Designing a small helical binder for an ESAT-6-like protein

The chemical problem is to cover a long, mostly helical surface where aromatic rings and greasy side chains lie among charged groups. A binder has to shield the nonpolar parts from water without stranding the polar ones. The target is an ESAT-6-like protein from an unclassified Mycobacterium, and the binder is a 65-residue miniprotein. Every structure and binding effect here is inferred by computation, and none has been observed in an experiment.

Target sequence: MSRPLFVDPGAALHAGAVAREQSEAVTAYLRSVDQDVEDLVATWKGDAAMAYSDAWRELLPLLQSMAAELDRLGEHVSRSTAAFVESDLVE

Starting binder sequence: DDDDDDEKKKKKKLIKALEEKEKQLKKLKKILKKEDSEEARKAIRQIEPQIRAIRALIRILRAML

Structure prediction before any mutation:
Amino acid sequence: MSRPLFVDPGAALHAGAVAREQSEAVTAYLRSVDQDVEDLVATWKGDAAMAYSDAWRELLPLLQSMAAELDRLGEHVSRSTAAFVESDLVE
Amino acid sequence: DDDDDDEKKKKKKLIKALEEKEKQLKKLKKILKKEDSEEARKAIRQIEPQIRAIRALIRILRAML
């Protein structure tokens, strides 16, 4: 009977990798959307265009902050789990 | 630990902000549907995946709590 940790290293590494992949996907998506929004509002006039531009301007930094949080957390989990797996491997 | 409680509060605050922005985008989409212009339709097509991205991020944040 062995109970060295409460964390399943395979599941933890997978969760960290998924979080990092989502952060990268969000970051790439944000770059693409930011360009699309800029292109659209460059020639689109009126209150609706202004409302969309304003909504995106408020949303973008929030999503960037979230992507940064996911990147930090995913990297931290991956490094901590990798260090644990490495120390647990007796060979 | 008290630091873990602070991090959970920050994540809950971010989740709440994302939920509010999801609601704002859904409302904006309804307004754009009434405008019935090519630019409004293009904006709607941009907003729909933004809403899905927000929902995915909320799921991930909740899983980290």
């Amino acid at each position: 009977m062995s109970r060295p940790l409460f964390v399943d290293p395979g599941a933890a590494l997978h969760a960290g990798a998924v979080a990092r992949e989502q952060s990268e996907a969000v970051t790439a998506y944000l770059r693409s959307v930011d360009q699309d929004v800029e292109d659209l509002v460059a020639t689109w006039k009126g209150d609706a265009a202004m409302a969309y531009s304003d909504a995106w301007r408020e949303l973008l930094p929030l999503l960037q902050s979230m992507a940064a949080e996911l990147d930090r957390l995913g990297e931290h989990v991956s490094r901590s789990t990798a260090a644990f797996v490495e120390s647990d491997l007796v060979e | 630990d008290d630091d873990d409680d602070d991090e959970k509060k920050k994540k809950k605050k971010l989740i709440k902000a994302l939920e509010e922005k999801e609601k704002q985008l859904k409302k904006l989409k309804k307004i754009l549907k009434k405008e019935d212009s090519e630019e409004a339709r293009k904006a709607i097509r941009q907003i729909e995946p933004q809403i899905r991205a927000i929902r995915a991020l909320i799921r991930i944040l909740r899983a980290m709590l």

The binder lays two helices, joined by a loop, along the target. The site runs from the target's L40 and loop residue W44, past Y52 and L59, to L62, M66 and E69. Each variant is built from the running best and compared with it, beginning with the starting design.

Variant 1. A40I and K42W enlarge two residues in the binder's second helix. A40 only grazes the target's W44, while K42 rests against the target's L40. Which bin does the pair belong in: predicted stronger binder, weaker binder or no change? Result: A much weaker predicted binder, so neither substitution is kept. The model cannot place this variant reliably, which leaves its contacts unknown. The added bulk may crowd this end of the site, but either change could be responsible.

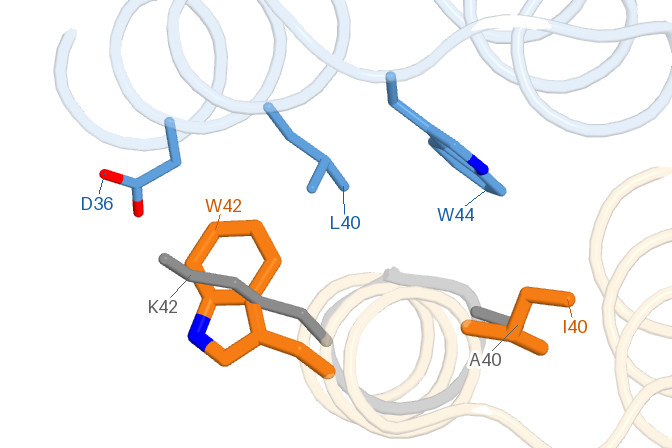
K42W and A40I, laid onto the earlier design's pose near the target's D36, L40 and W44, with old side chains gray, new ones orange and target residues blue. Only one of the repeated predictions is pictured each time, with dashes for its possible hydrogen bonds; a bond that most other predictions lack is treated as absent in the text.

Variant 2. E39Q trades an acid for a neutral amide of similar size in the binder's second helix, where E39 lies against the target's L40 and W44. Is this bad news for predicted binding? Result: Yes, predicted binding suffers, and E39 stays. No trustworthy pose emerges, so there are no contacts to explain the loss, and it does not establish that the charge is essential.

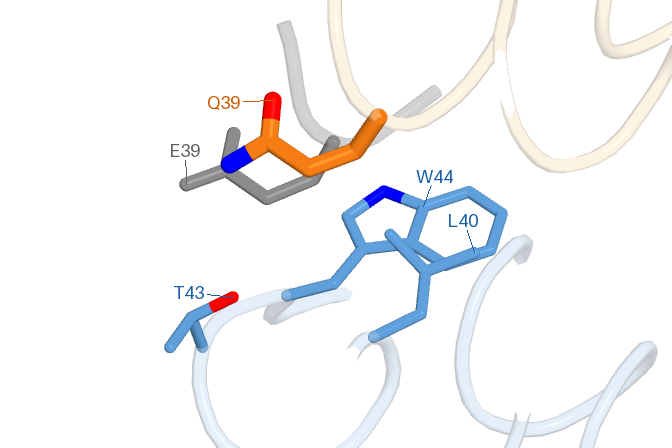
E39Q beside the target's L40, T43 and W44.

Variant 3. E39I and K42W make two charged binder residues hydrophobic. Both E39 and K42 touch the target's L40, and E39 also meets W44. Is the pair a predicted upgrade over the running best? Result: No, it is a large predicted downgrade and is dropped. The binding geometry is unresolved. Flexible side chains with polar tips may suit this edge better than stiff, greasy ones. K42W also appears in variant 1, but having a partner both times, it cannot take the blame alone.

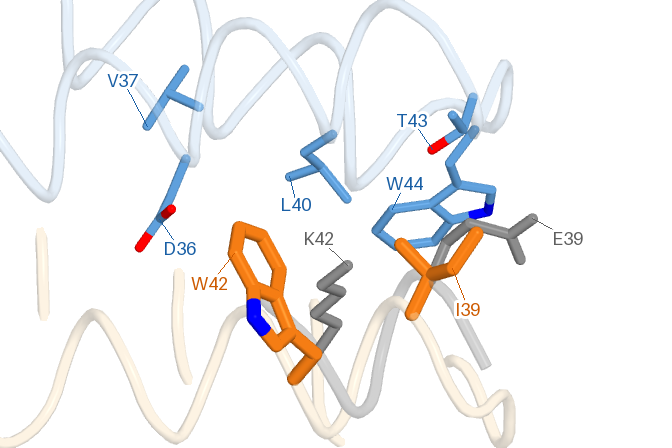
E39I and K42W near the target's D36, V37, L40, T43 and W44.

Variant 4. I47L and Q50N alter the middle of the binder's second helix. I47 presses on the target's Y52. Q50 hydrogen-bonds to that tyrosine, touches the target's V33 and W56, and bonds through its own backbone to the target's Y29. Is the pair expected to increase affinity? Result: No; a decrease is expected, and both are set aside. The pose is too uncertain to interpret. Asparagine, one carbon shorter than glutamine, may fail to reach Y52, or leucine's different branching may fit the ring less well.

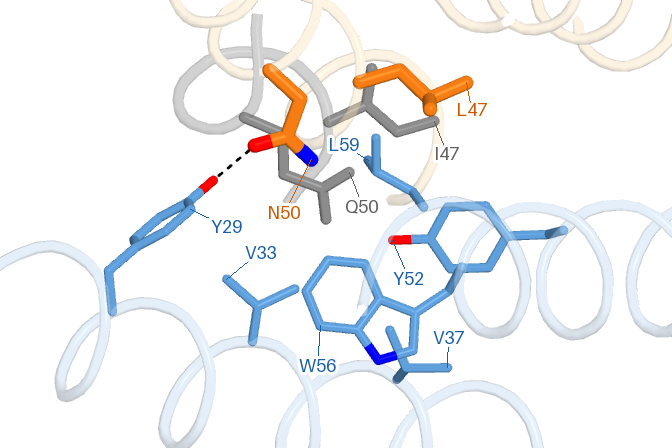
Q50N and I47L among the target's Y29, V33, Y52, W56 and L59.

Variant 5. Q50L alone removes the binder amide that bonds to the target's Y52 and lies near V33 and W56. Does the modelled binder become less sticky toward the target? Result: Yes, it is predicted to be less sticky, so Q50 remains. No dependable contacts are available. Leucine might seem suited to such nonpolar neighbours, but its side chain cannot form a hydrogen bond, which is a plausible cost.

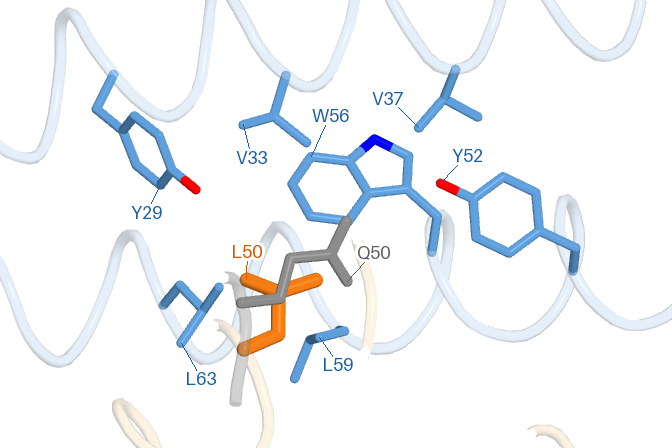
Q50L among the target's Y29, V33, Y52, W56 and L59.

Variant 6. L14V shortens a residue in the binder's first helix that leans on the target's L62. E39R reverses the charge of the binder residue beside the target's L40 and W44. Where does this variant sort: predicted stronger, weaker or unchanged? Result: Predicted binding is far weaker, and the variant is discarded. It has no well-defined position on the target. Valine has less reach and favors helices less than leucine, while arginine changes both size and charge, so either could do harm.

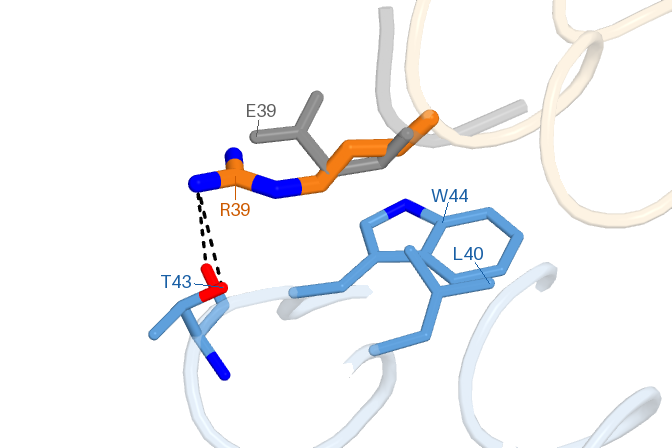
E39R beside the target's L40, T43 and W44.

Variant 7. E35M puts a nonpolar side chain into the binder's loop, where E35 just brushes the target's W44 and A48. Is that bad news for modelled binding? Result: Yes, modelled binding falls sharply, and E35 is retained. With no reliable pose, the cause is open. The acid may help position the loop or offer a polar partner to the tryptophan's ring NH, a role methionine would fill poorly.

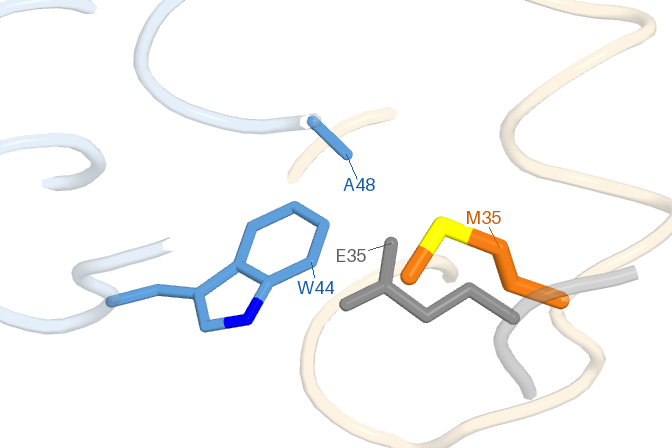
E35M near the target's W44 and A48.

Variant 8. A43N replaces a methyl side chain in the binder's second helix that nestles against the target's W44 and Y52. Does this upgrade the running best in predicted binding? Result: No, it is a steep predicted downgrade, and A43 stays. The model settles on no convincing arrangement. The space beside the two rings is probably too tight and too nonpolar for an amide.

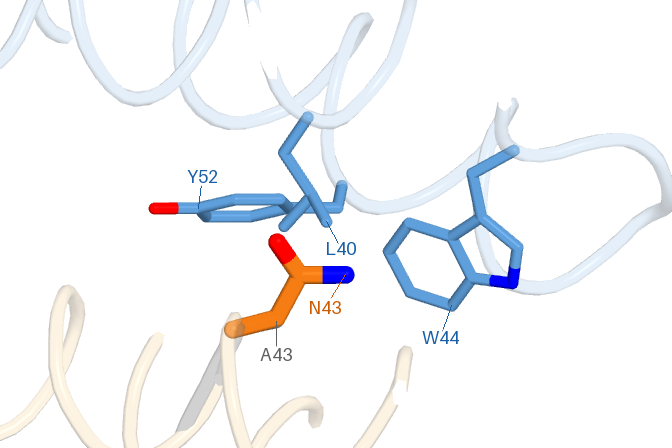
A43N, laid onto the earlier design's pose near the target's L40, W44 and Y52.

Variant 9. L32Y introduces an aromatic ring late in the binder's first helix, where L32 contacts the target's W44. Should affinity be expected to rise? Result: No; a large decrease is expected, and the substitution is not kept. Its contacts cannot be read with confidence. Aromatic rings can pair well, but tyrosine may need more room than this spot provides.

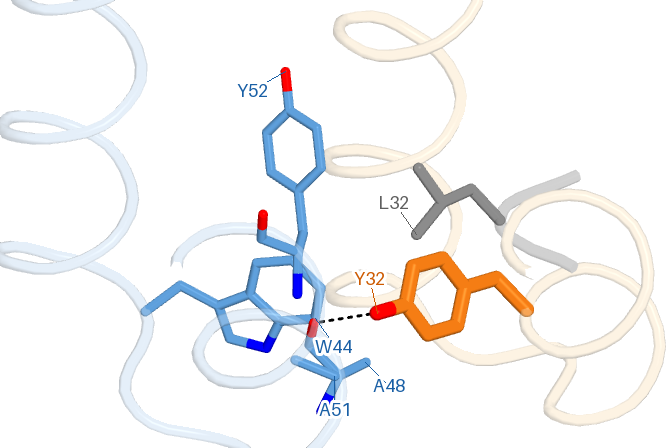
L32Y near the target's W44, A48, A51 and Y52.

Variant 10. Q46E and I47V change neighbours in the binder's second helix. Q46 touches the target's D36 and Y52, hydrogen-bonding to the backbone of the first and also to the second, while I47 lies against Y52. Is the binder predicted to lose stickiness? Result: Yes, it is less sticky in the prediction, so the starting design stands. The pose is again uncertain. Glutamate would bring negative charge near D36 and cannot donate a hydrogen bond as glutamine does, while valine offers Y52 less surface. These effects cannot be separated.

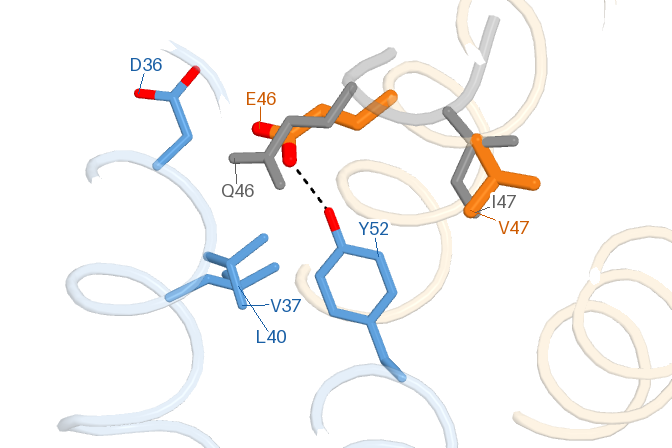
Q46E and I47V near the target's D36, V37, L40 and Y52.

Variant 11. L32I reshapes the binder residue touching the target's W44. A53V enlarges one in the second helix that scarcely reaches the target's Y29. Which bin fits: predicted stronger binder, weaker binder or no change? Result: A stronger predicted binder, and with both substitutions it becomes the running best. I32 keeps the W44 contact, and V53 now sits against Y29. The binder's E35 also settles against W44 and hydrogen-bonds to it, while Q50 exchanges contact with the target's V33 for L59. Modest nonpolar adjustments seem to improve the fit around both rings, though the credit cannot be assigned to either substitution.

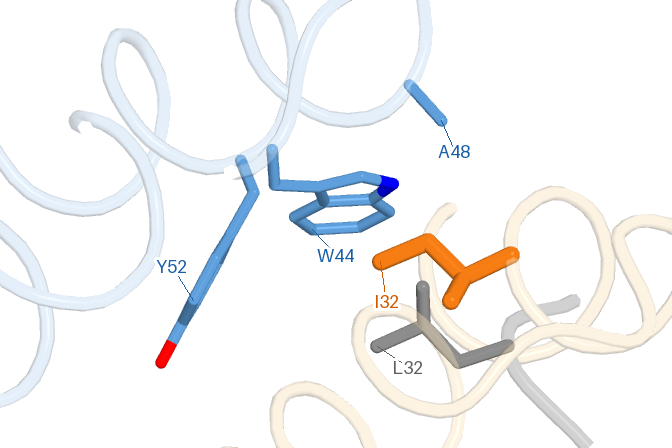
L32I near the target's W44, A48 and Y52.

Variant 12. K10R keeps a positive charge in the binder's first helix, where K10 makes only glancing contact with the target's E69. Does this spell trouble for predicted binding? Result: No, good news: predicted binding rises, and R10 joins I32 and V53 in the running best. R10 forms a salt bridge with E69 and lies against both E69 and the target's R72. The binder's E7 no longer sits close to the like-charged E69, although Q50 loses touch with the target's W56. Arginine's longer reach and broad charged tip probably secure an ion pair worth more than any repulsion from R72.

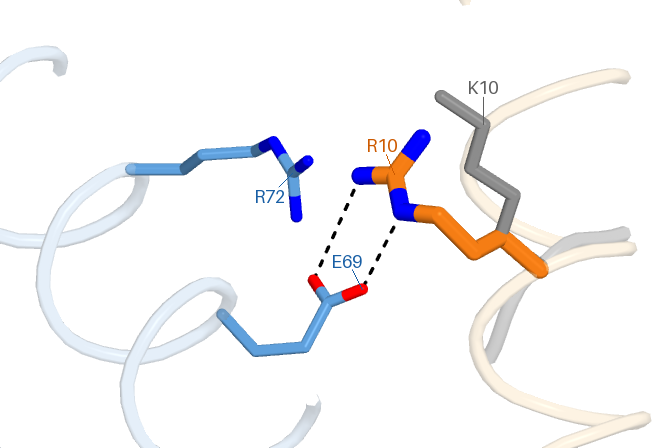
K10R beside the target's E69 and R72.

Variant 13. L14N and I32V shrink two residues in the binder's first helix. L14 now spans the target's L62, S65 and M66, and I32 touches the target's W44. Is this a predicted upgrade over the running best? Result: No, it is a predicted downgrade, and neither change carries forward. V32 still meets W44, but N14 keeps only M66. The binder's L18 gains contact with M66 as I60 loses it. Poorer coverage of the greasy patch at L62 is a likely cause, though the smaller residue at 32 may contribute.

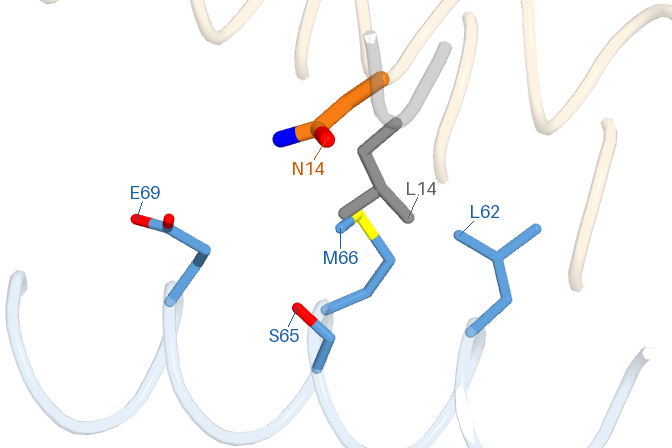
L14N near the target's L62, S65, M66 and E69.

Variant 14. E39Q returns, this time with R41K. The binder's E39 lies against the target's L40 and W44, while R41 has no consistent target contact. Is an increase in affinity expected? Result: No; essentially no change is expected, and the running best stays as it is. Q39 keeps both contacts and adds a hydrogen bond to the backbone of the target's T43, while K41 remains uninvolved. Glutamine can apparently stand in for glutamate here, without a net gain. The contrast with variant 2 may reflect the improved background or the accompanying R41K.

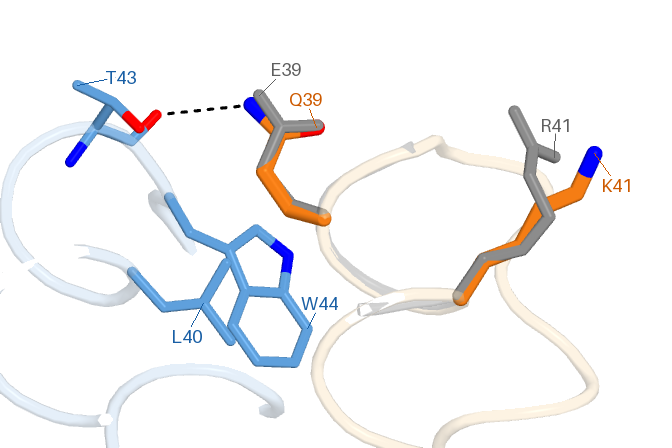
E39Q and R41K, shown with the target's L40, T43 and W44.

Variant 15. E35D shortens the binder's loop acid, which rests on the target's W44 and hydrogen-bonds to it. M64F puts a ring at the end of the second helix, where M64 touches the target's E69 and L73. Does the computed binder become less sticky? Result: Yes, computed stickiness drops, and both are left behind. D35 loses the hydrogen bond and hardly reaches W44. F64 keeps only L73, and the binder's E7 is again near E69. Together with variant 7, this suggests that position 35 needs both length and a polar tip, although M64F may share the blame.

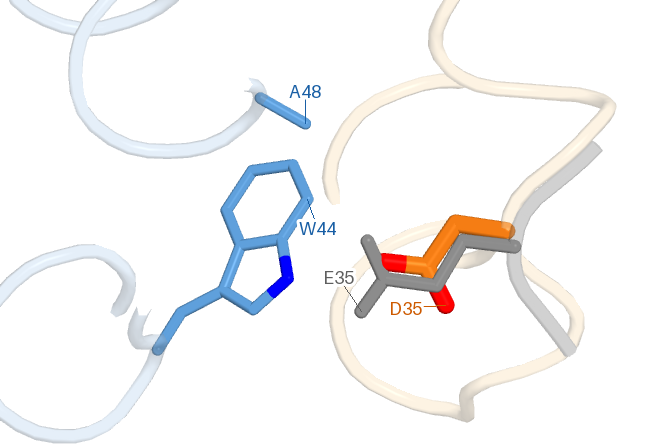
E35D near the target's W44 and A48.

Variant 16. L14V trims the binder leucine that covers the target's L62, S65 and M66. E39L makes the binder residue against the target's L40 and W44 nonpolar. Is predicted binding stronger, weaker or unchanged? Result: It is predicted to be much weaker, so the pair is dropped. L39 preserves both contacts, but V14 retains only M66, and the binder's I60 loses that methionine. The pattern echoes variant 13 and points toward lost coverage at position 14, though a cost from removing the polar tip at 39 cannot be excluded.

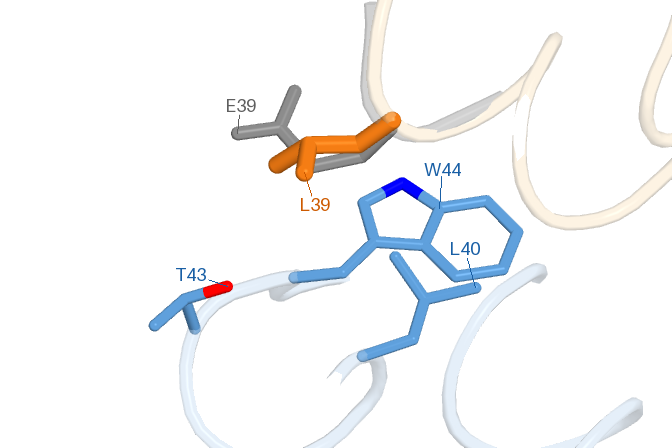
E39L beside the target's L40, T43 and W44.

Variant 17. Q50A cuts back to a methyl group the binder side chain that hydrogen-bonds to the target's Y52. Is this bad news for predicted binding? Result: Yes, predicted binding suffers greatly, and Q50 is kept. A50 touches the target's W56 and bonds through its backbone to Y29, but the bond to Y52 is gone, and the binder's Q46 no longer lies against that ring. With asparagine and leucine also appearing in poorer variants, the likely requirement is a polar group with glutamine's reach.

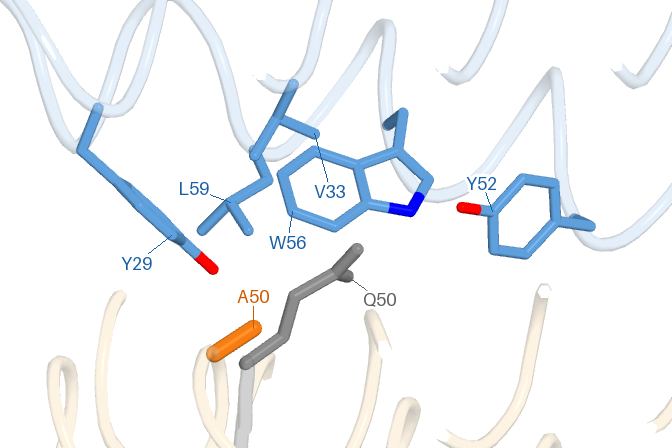
Q50A among the target's Y29, V33, Y52, W56 and L59.

The best design overall is variant 12, which carries K10R, L32I and A53V. It is predicted to bind far better than the starting design, and its interface is modelled with confidence.

Final binder sequence: DDDDDDEKKRKKKLIKALEEKEKQLKKLKKIIKKEDSEEARKAIRQIEPQIRVIRALIRILRAML

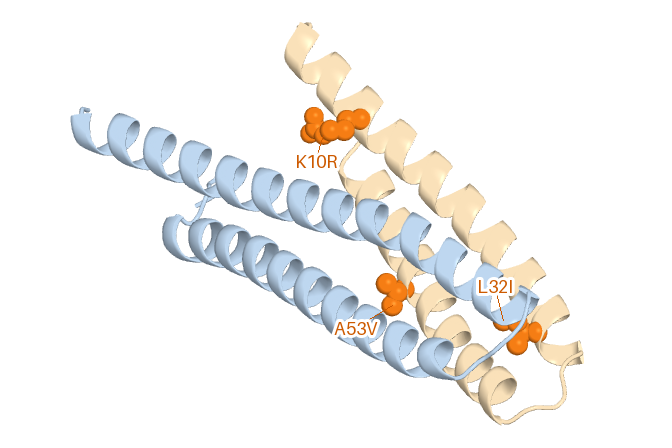
The whole final complex, with the target pale blue, the binder pale orange and the side chains that differ from the start as orange spheres.

For this target, the predictions favor closely fitted aliphatic side chains with a few well-placed polar groups. Around the target's W44 and Y52, they favor a compact isoleucine at binder position 32, a tiny alanine at 43 and isoleucine at 47, with valine at 53 against the target's Y29. Long polar side chains complete this region: the binder's E35 bonds to W44, and its Q46 and Q50 bond to Y52. Binder position 39 does best with glutamate, though glutamine can be tolerated.

Farther along, the binder's L14, A17 and L18 cover the target's L62, and its L57, I60 and L61 surround the target's M66. The binder's R10 and K21 form salt bridges with the target's E69 and E58. Of these binder positions only 10 and 14 are varied, so the others rest on modelled contacts alone.

The predictions argue most directly against tyrosine at binder position 32, methionine at 35, asparagine at 43 and a nonpolar replacement at 50. With less certainty, because the changes come in pairs, they also disfavor shortening 14 or 35, tryptophan at 42, an acid at 46, and greasy or positive side chains at 39.